# Minibinder design against a Burkholderiales universal stress protein

The target is a universal stress protein from Burkholderiales.

Target sequence: MYKRILVPVDGSDISEAALREACALAGEGGGEVRLVYVIDERAIVAGSEFGDMLGVEKAQADAAREILGRLAKNCQGAQTHLIETTSVGQGIGEAIVEEAREWGADLIVSGTHGRTGLRHLLMGSVAEGIVRSSTVPVLLVKA

Starting binder sequence: SEEIIELKFEAFIAIKKLVRSGSSEEEINAAGLSYKQKFEEAGLDDQAEGFIELVEEMIEPAKQ

Co-folded model of the target and the binder:
């Protein structure tokens, strides 16, 4: 059924569970899976002096590539993609939805929370942003 | 302040977009100088100098 499934990941157990669900769905329909990791450029700018920004960004990108590479081994044929927030005011959820549109995803599979999400909330701010912005179905996975 | 962070973010992403689009060093440097002036007009001379150094670093890897 679904041909192109986008899976945002951050290395958390919940994002890994989301990947497992997406991979099972793709296997049933012969669909493609793309894992994405979002680098929050605004957070880097807020937390760094200019002289440190490229080093911090590189370290985050290297860590993200390691996470993506490890997770891709759990889903045969999955693609990996590192993306960044690129507009003033753009949230991580909006960046994910834009990637889904550009790639032609017909489903987004996301965990309800990320690494830093507050567990007492129904869903984290990234998942909420995806749901609010998405023009395609969103499957939310709980731990 | 939030306004300073927004200017820093705007400057950073503007240069990144020019580098990724394959813009010439002249265009990238011109944009860098435009933001340098904005930082200076805001009384942020240290930020202005740090930004120009960042722009030079972003051009340098593109040459490799």

All structures and effects on binding described here are computed predictions rather than measurements.

1. The first candidate changes the binder's I to V at position 5, F to Y at 12, I to F at 13 and L to Y at 54. Predicted effect against the starting design, the initial reference: probable impairment. Both tyrosines hydrogen-bond to target E57, but V5 leaves target A46, and binder E2 and E6 lose their salt bridges to target R42. Those losses may outweigh the gains.

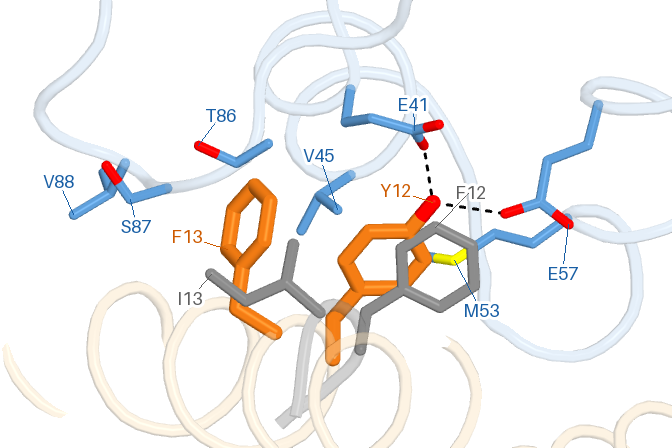
F to Y at 12 and I to F at 13 near target E41, E57 and T86, with old side chains gray, new ones orange and target residues blue. Each close-up shows one of several predicted models, with close polar atoms joined by dashes; only those that persist from model to model count as bonds in the text.

2. With K to S at position 8, F to W at 9, I to S at 13 and F to I at 51, modelled association deteriorates. W9 adds target G89 to its contacts, but S8 gives up target V45 and the S48 backbone, while S13 only grazes target T86. The small serines probably leave too much surface uncovered.

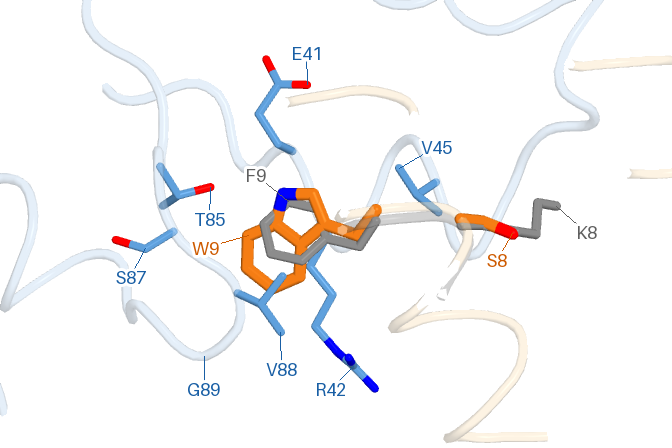
F to W at 9 and K to S at 8, near target R42, V45 and G89.

3. The predicted outcome of F to Y at position 12 and L to S at 54 is a strongly destabilized complex. No reliable bound arrangement emerges. Both original side chains lie against target L54, so added polarity may spoil a hydrophobic patch.

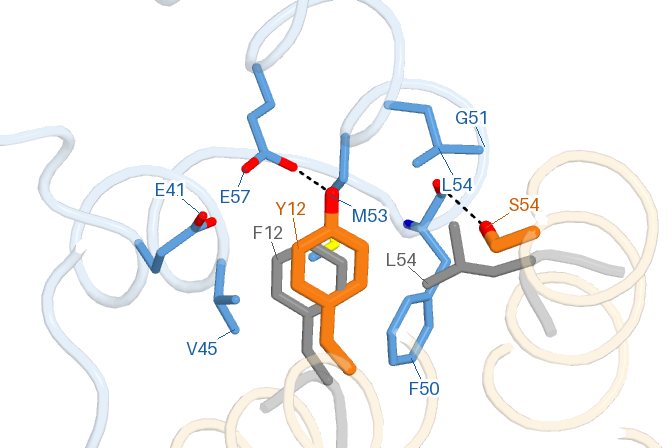
F to Y at 12 and L to S at 54, near target F50, M53 and L54.

4. With E to D at position 6, F to Y at 12, K to R at 17 and L to A at 54, predicted binding weakens. D6 and R17 preserve their predecessors' polar contacts, and Y12 hydrogen-bonds to target E57. A54 still meets target F50 but falls short of target L54, a plausible cost.

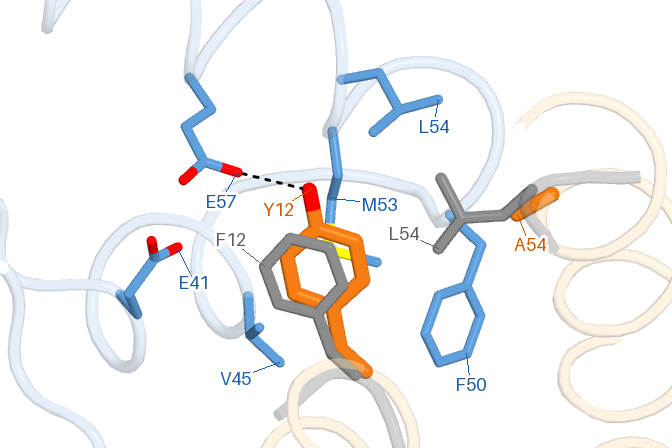
F to Y at 12 and L to A at 54, near target F50, L54 and E57.

5. Replacing E with N at position 2, F with Y at 9, K with F at 17 and F with N at 51 is predicted to be very harmful. The binder's placement becomes uncertain. In the reference, E2 pairs with target R42 and F51 rests on target F50, roles that neutral, polar asparagine probably fills poorly.

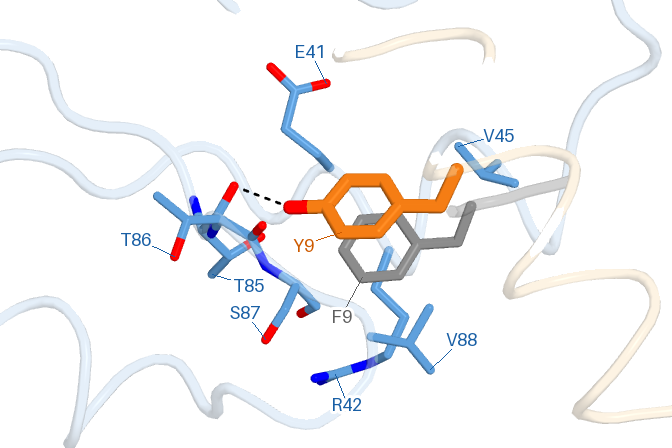
F to Y at 9, among target E41, R42, V45 and V88.

6. K to T at position 16 with F to S at 39: probable impairment of predicted binding. K16 forms salt bridges with target E41, E57 and E84, and F39 touches target F50. Neither replacement holds a lasting contact, and binder L54 also loses its packing. The acidic cluster seems to need a long, positive side chain.

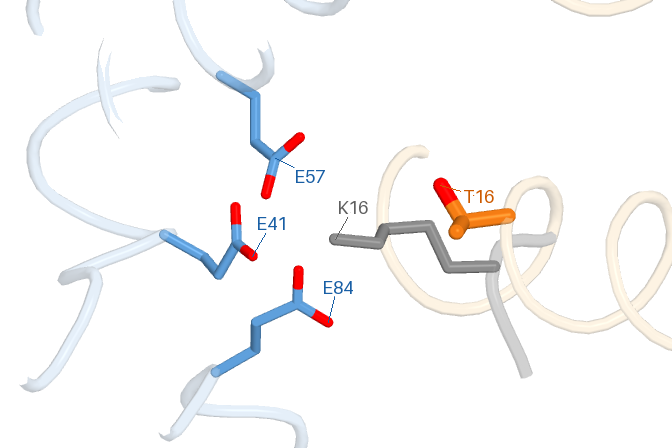
K to T at 16, beside target E41, E57 and E84.

7. Computed affinity following F to S at position 51 and M to E at 58 decreases sharply. The model cannot place this candidate reliably. F51 and M58 cover target F50 and L54 respectively, and polar replacements are probably poor partners for that greasy surface.

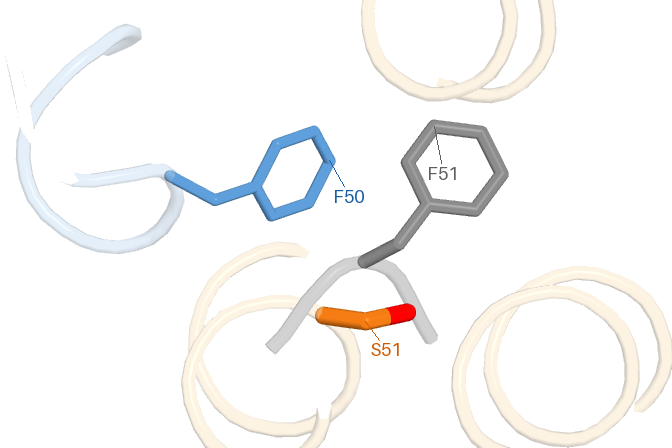
F to S at 51, beside target F50.

8. E to D at position 6 with I to M at 13 stabilizes the modelled complex. D6 keeps the salt bridge to target R42 and adds packing against V88. Flexible M13 retains target T86 and extends to E41 and E84. The wider packing apparently outweighs a lost hydrogen bond from binder K17 to the target T86 backbone. Both replacements enter the reference.

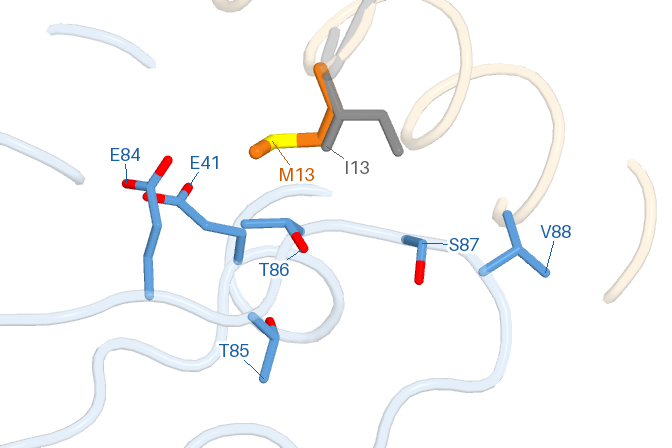
I to M at 13, near target E41, E84 and T86.

9. With F to K at position 12, A to T at 14, V to I at 19 and N to R at 29, predicted association improves. K12 trades aromatic packing around target V45, M53 and L54 for salt bridges to target E41 and E57. The other replacements make no stable target contact, so charge pairing is a plausible cause, though it is not tested alone. All four carry forward.

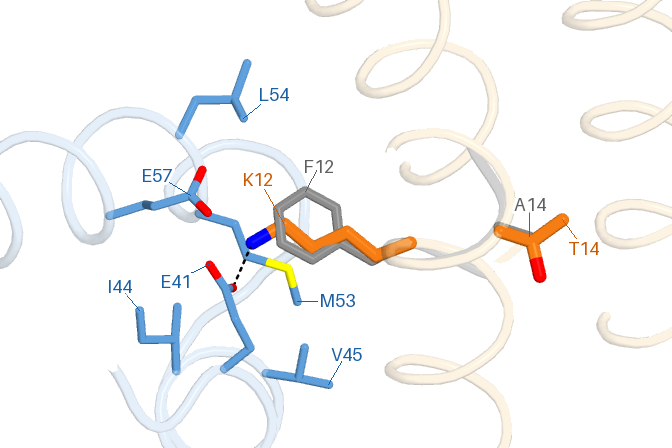
F to K at 12 and A to T at 14, with target E41, M53 and E57.

10. Together, K to D at position 8, E to L at 10, K to M at 12 and F to I at 51 are very harmful to predicted binding. No dependable pose results. Methionine cannot supply K12's salt bridges, and D8 brings negative charge toward an acidic face; either could contribute.

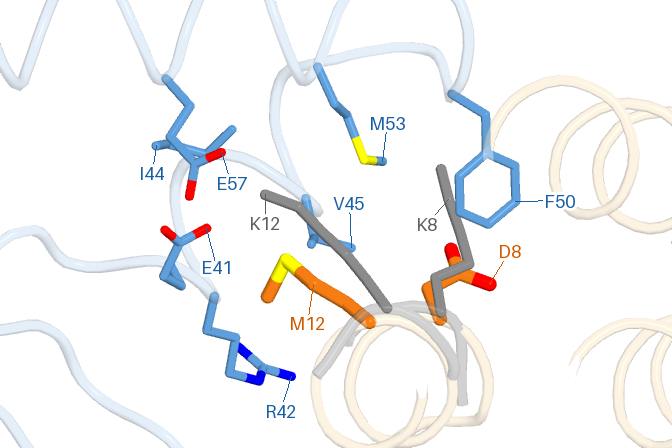
K to M at 12 and K to D at 8, overlaid on the reference pose near target E41, V45 and E57.

11. D to S at position 6, F to Y at 9, K to W at 17 and E to D at 57: probable impairment in the model. S6 reduces the salt bridge with target R42 to a hydrogen bond, Y9 loses target T86, S87 and V88, and W17 merely brushes T86. A looser hold on this target loop may explain the decline.

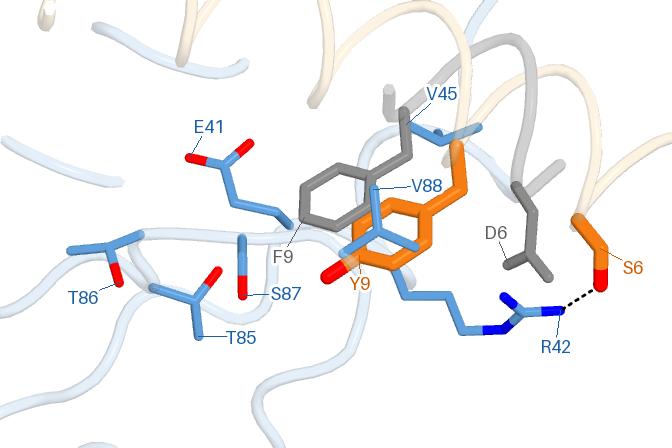
F to Y at 9 and D to S at 6, near target R42, T86 and V88.

12. Expected affinity after E to R at position 2, I to Y at 5, K to Q at 12 and L to W at 54 falls steeply. The new contacts cannot be read with confidence. Possible causes include R2 repelling target R42, neutral Q12 forfeiting salt bridges, and crowding by the larger rings.

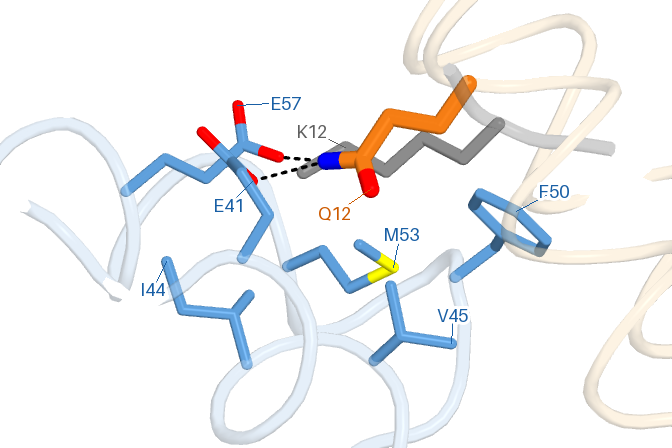
K to Q at 12, near target E41, M53 and E57.

13. K to V at position 8 with P to L at 61 stabilizes the predicted complex. V8 keeps target V45 and F50 while dropping the hydrogen bond to the S48 backbone. L61 only skims target L54, and binder Q47 takes over from F39 against target F50. Valine may suit this nonpolar spot, and removing proline may steady the third helix. Both replacements join the reference.

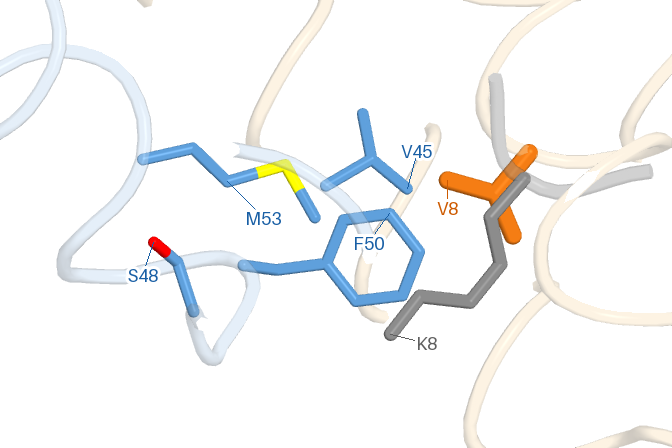
K to V at 8, near target V45, S48 and F50.

14. With I to F at position 5, R to Y at 20, Q to F at 47 and F to Y at 51, modelled association deteriorates severely. The bound geometry is unresolved. Tyrosine cannot reproduce R20's salt bridge to target E84, and the added bulk may fit badly around target A46 and F50.

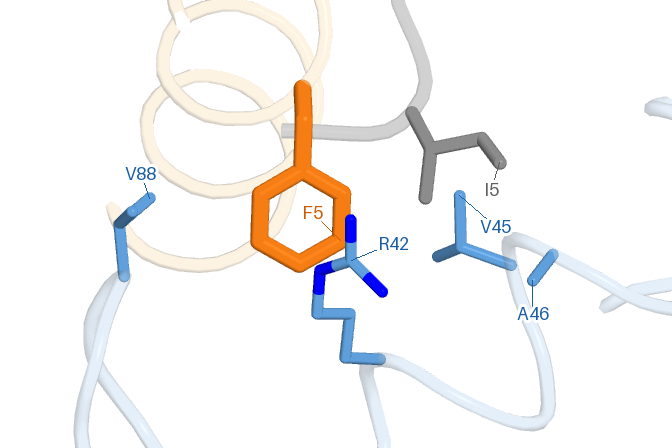
I to F at 5, overlaid on the reference pose near target R42 and A46.

15. E to L at position 57 with M to Y at 58 is predicted to harm binding greatly. Both original residues lean on target L54, and the candidate has no trustworthy pose. A rigid ring may fit less well than methionine, but the contacts do not settle the cause.

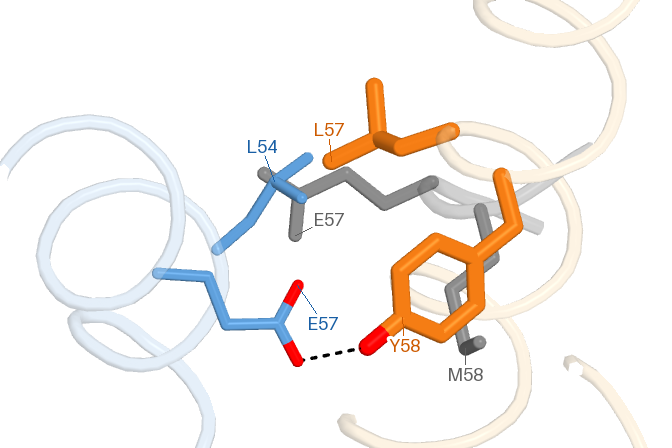
M to Y at 58 and E to L at 57, beside target L54 and E57.

16. I to Y at position 5 with K to R at 12: a large predicted impairment. No convincing placement is found. Arginine preserves the charge facing target E41 and E57, which points toward shape, either its broader tip or tyrosine's bulk where I5 meets target R42 and A46.

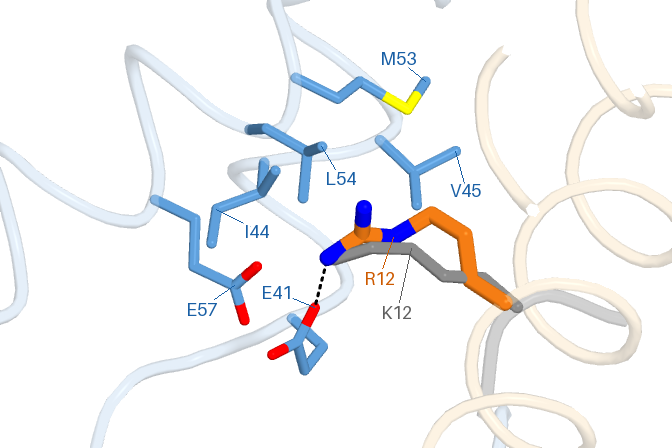
K to R at 12, near target E41, M53 and E57.

17. Computed affinity following I to F at position 5 and L to T at 61 decreases sharply. F5 adds target V45 and V88 to its contacts, yet binder E2 and D6 lose their salt bridges to target R42, and M13 loses target T86. T61 grazes target L54 much as leucine does. The ring may gain its packing by displacing its neighbors.

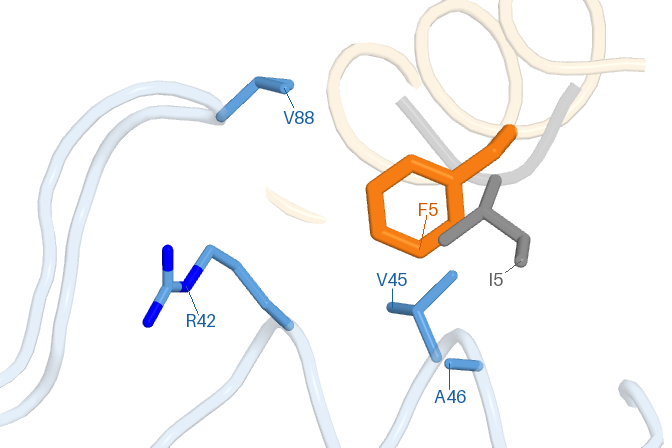
I to F at 5, among target R42, V45, A46 and V88.

18. E to F at position 2 with Q to V at 47 destabilizes the modelled complex. V47 maintains contact with target F50, whereas F2 exchanges the salt bridge to target R42 for a glancing touch. The lost charge pair is the likelier cause.

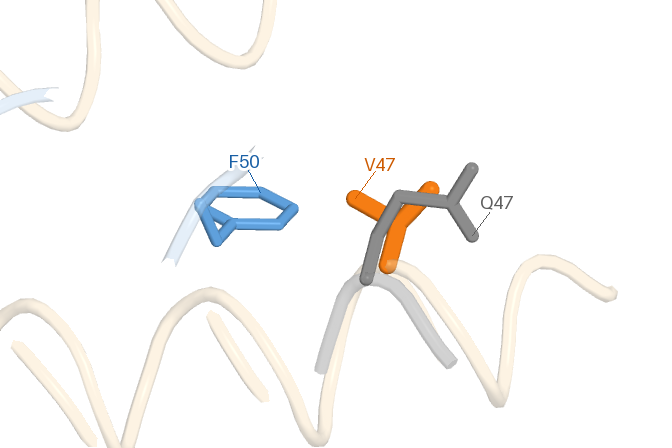
Q to V at 47, beside target F50.

19. With M to G at position 13 and R to W at 20, predicted association worsens greatly. G13 loses methionine's packing against target E41 and T86, and W20 lies against target E84 without a salt bridge. Both losses probably matter, and glycine may also loosen the first helix.

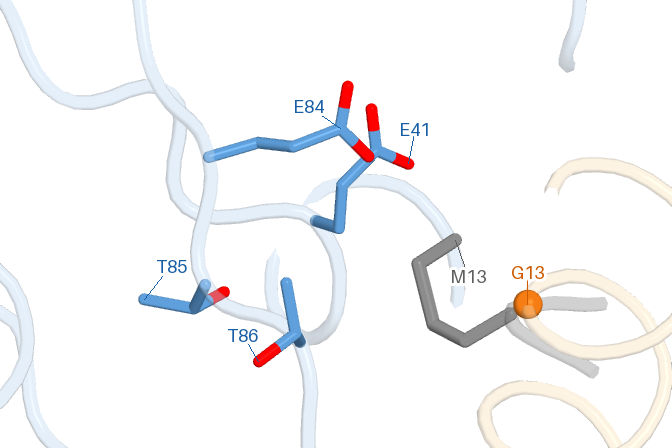
M to G at 13, near target E41, E84 and T86.

The best design is candidate 13, predicted to bind far better than the start. It carries E to D at position 6, K to V at 8, F to K at 12, I to M at 13, A to T at 14, V to I at 19, N to R at 29 and P to L at 61.

Final binder sequence: SEEIIDLVFEAKMTIKKLIRSGSSEEEIRAAGLSYKQKFEEAGLDDQAEGFIELVEEMIELAKQ

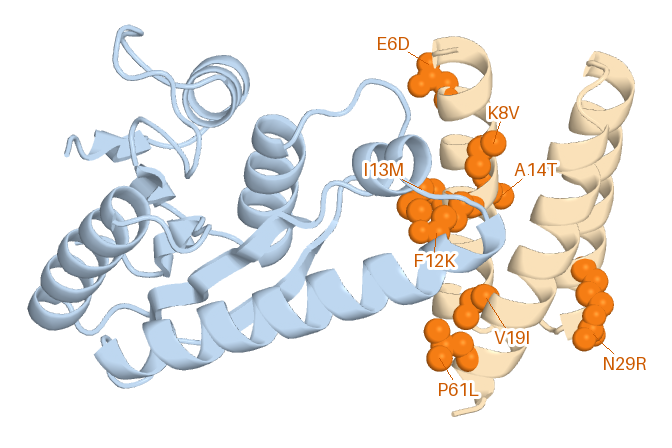
The final complex, with the target pale blue, the binder pale orange and side chains that differ from the start as orange spheres.

Every candidate combines replacements, so preferences at single positions are inferences. The predictions favor a first helix that matches the target's charges: acidic E2 and D6 for target R42, K12 and K16 for target E41 and E57, and K16 and R20 for target E84. Between these they favor fitted nonpolar side chains, with I5 against target A46, V8 against target V45 and F50, and F9 and M13 along the target loop around T86. On the third helix, they favor hydrophobic F51, L54 and M58 over target F50 and L54, flanked by binder Q47 and E57.

The predictions disfavor aromatic rings at binder position 5, tyrosine or tryptophan at 9, very small residues at 13, polar replacements at 51, 54 and 58, and removal of the paired charges. Extra packing that comes at the expense of salt bridges is expected to be a poor trade on this target.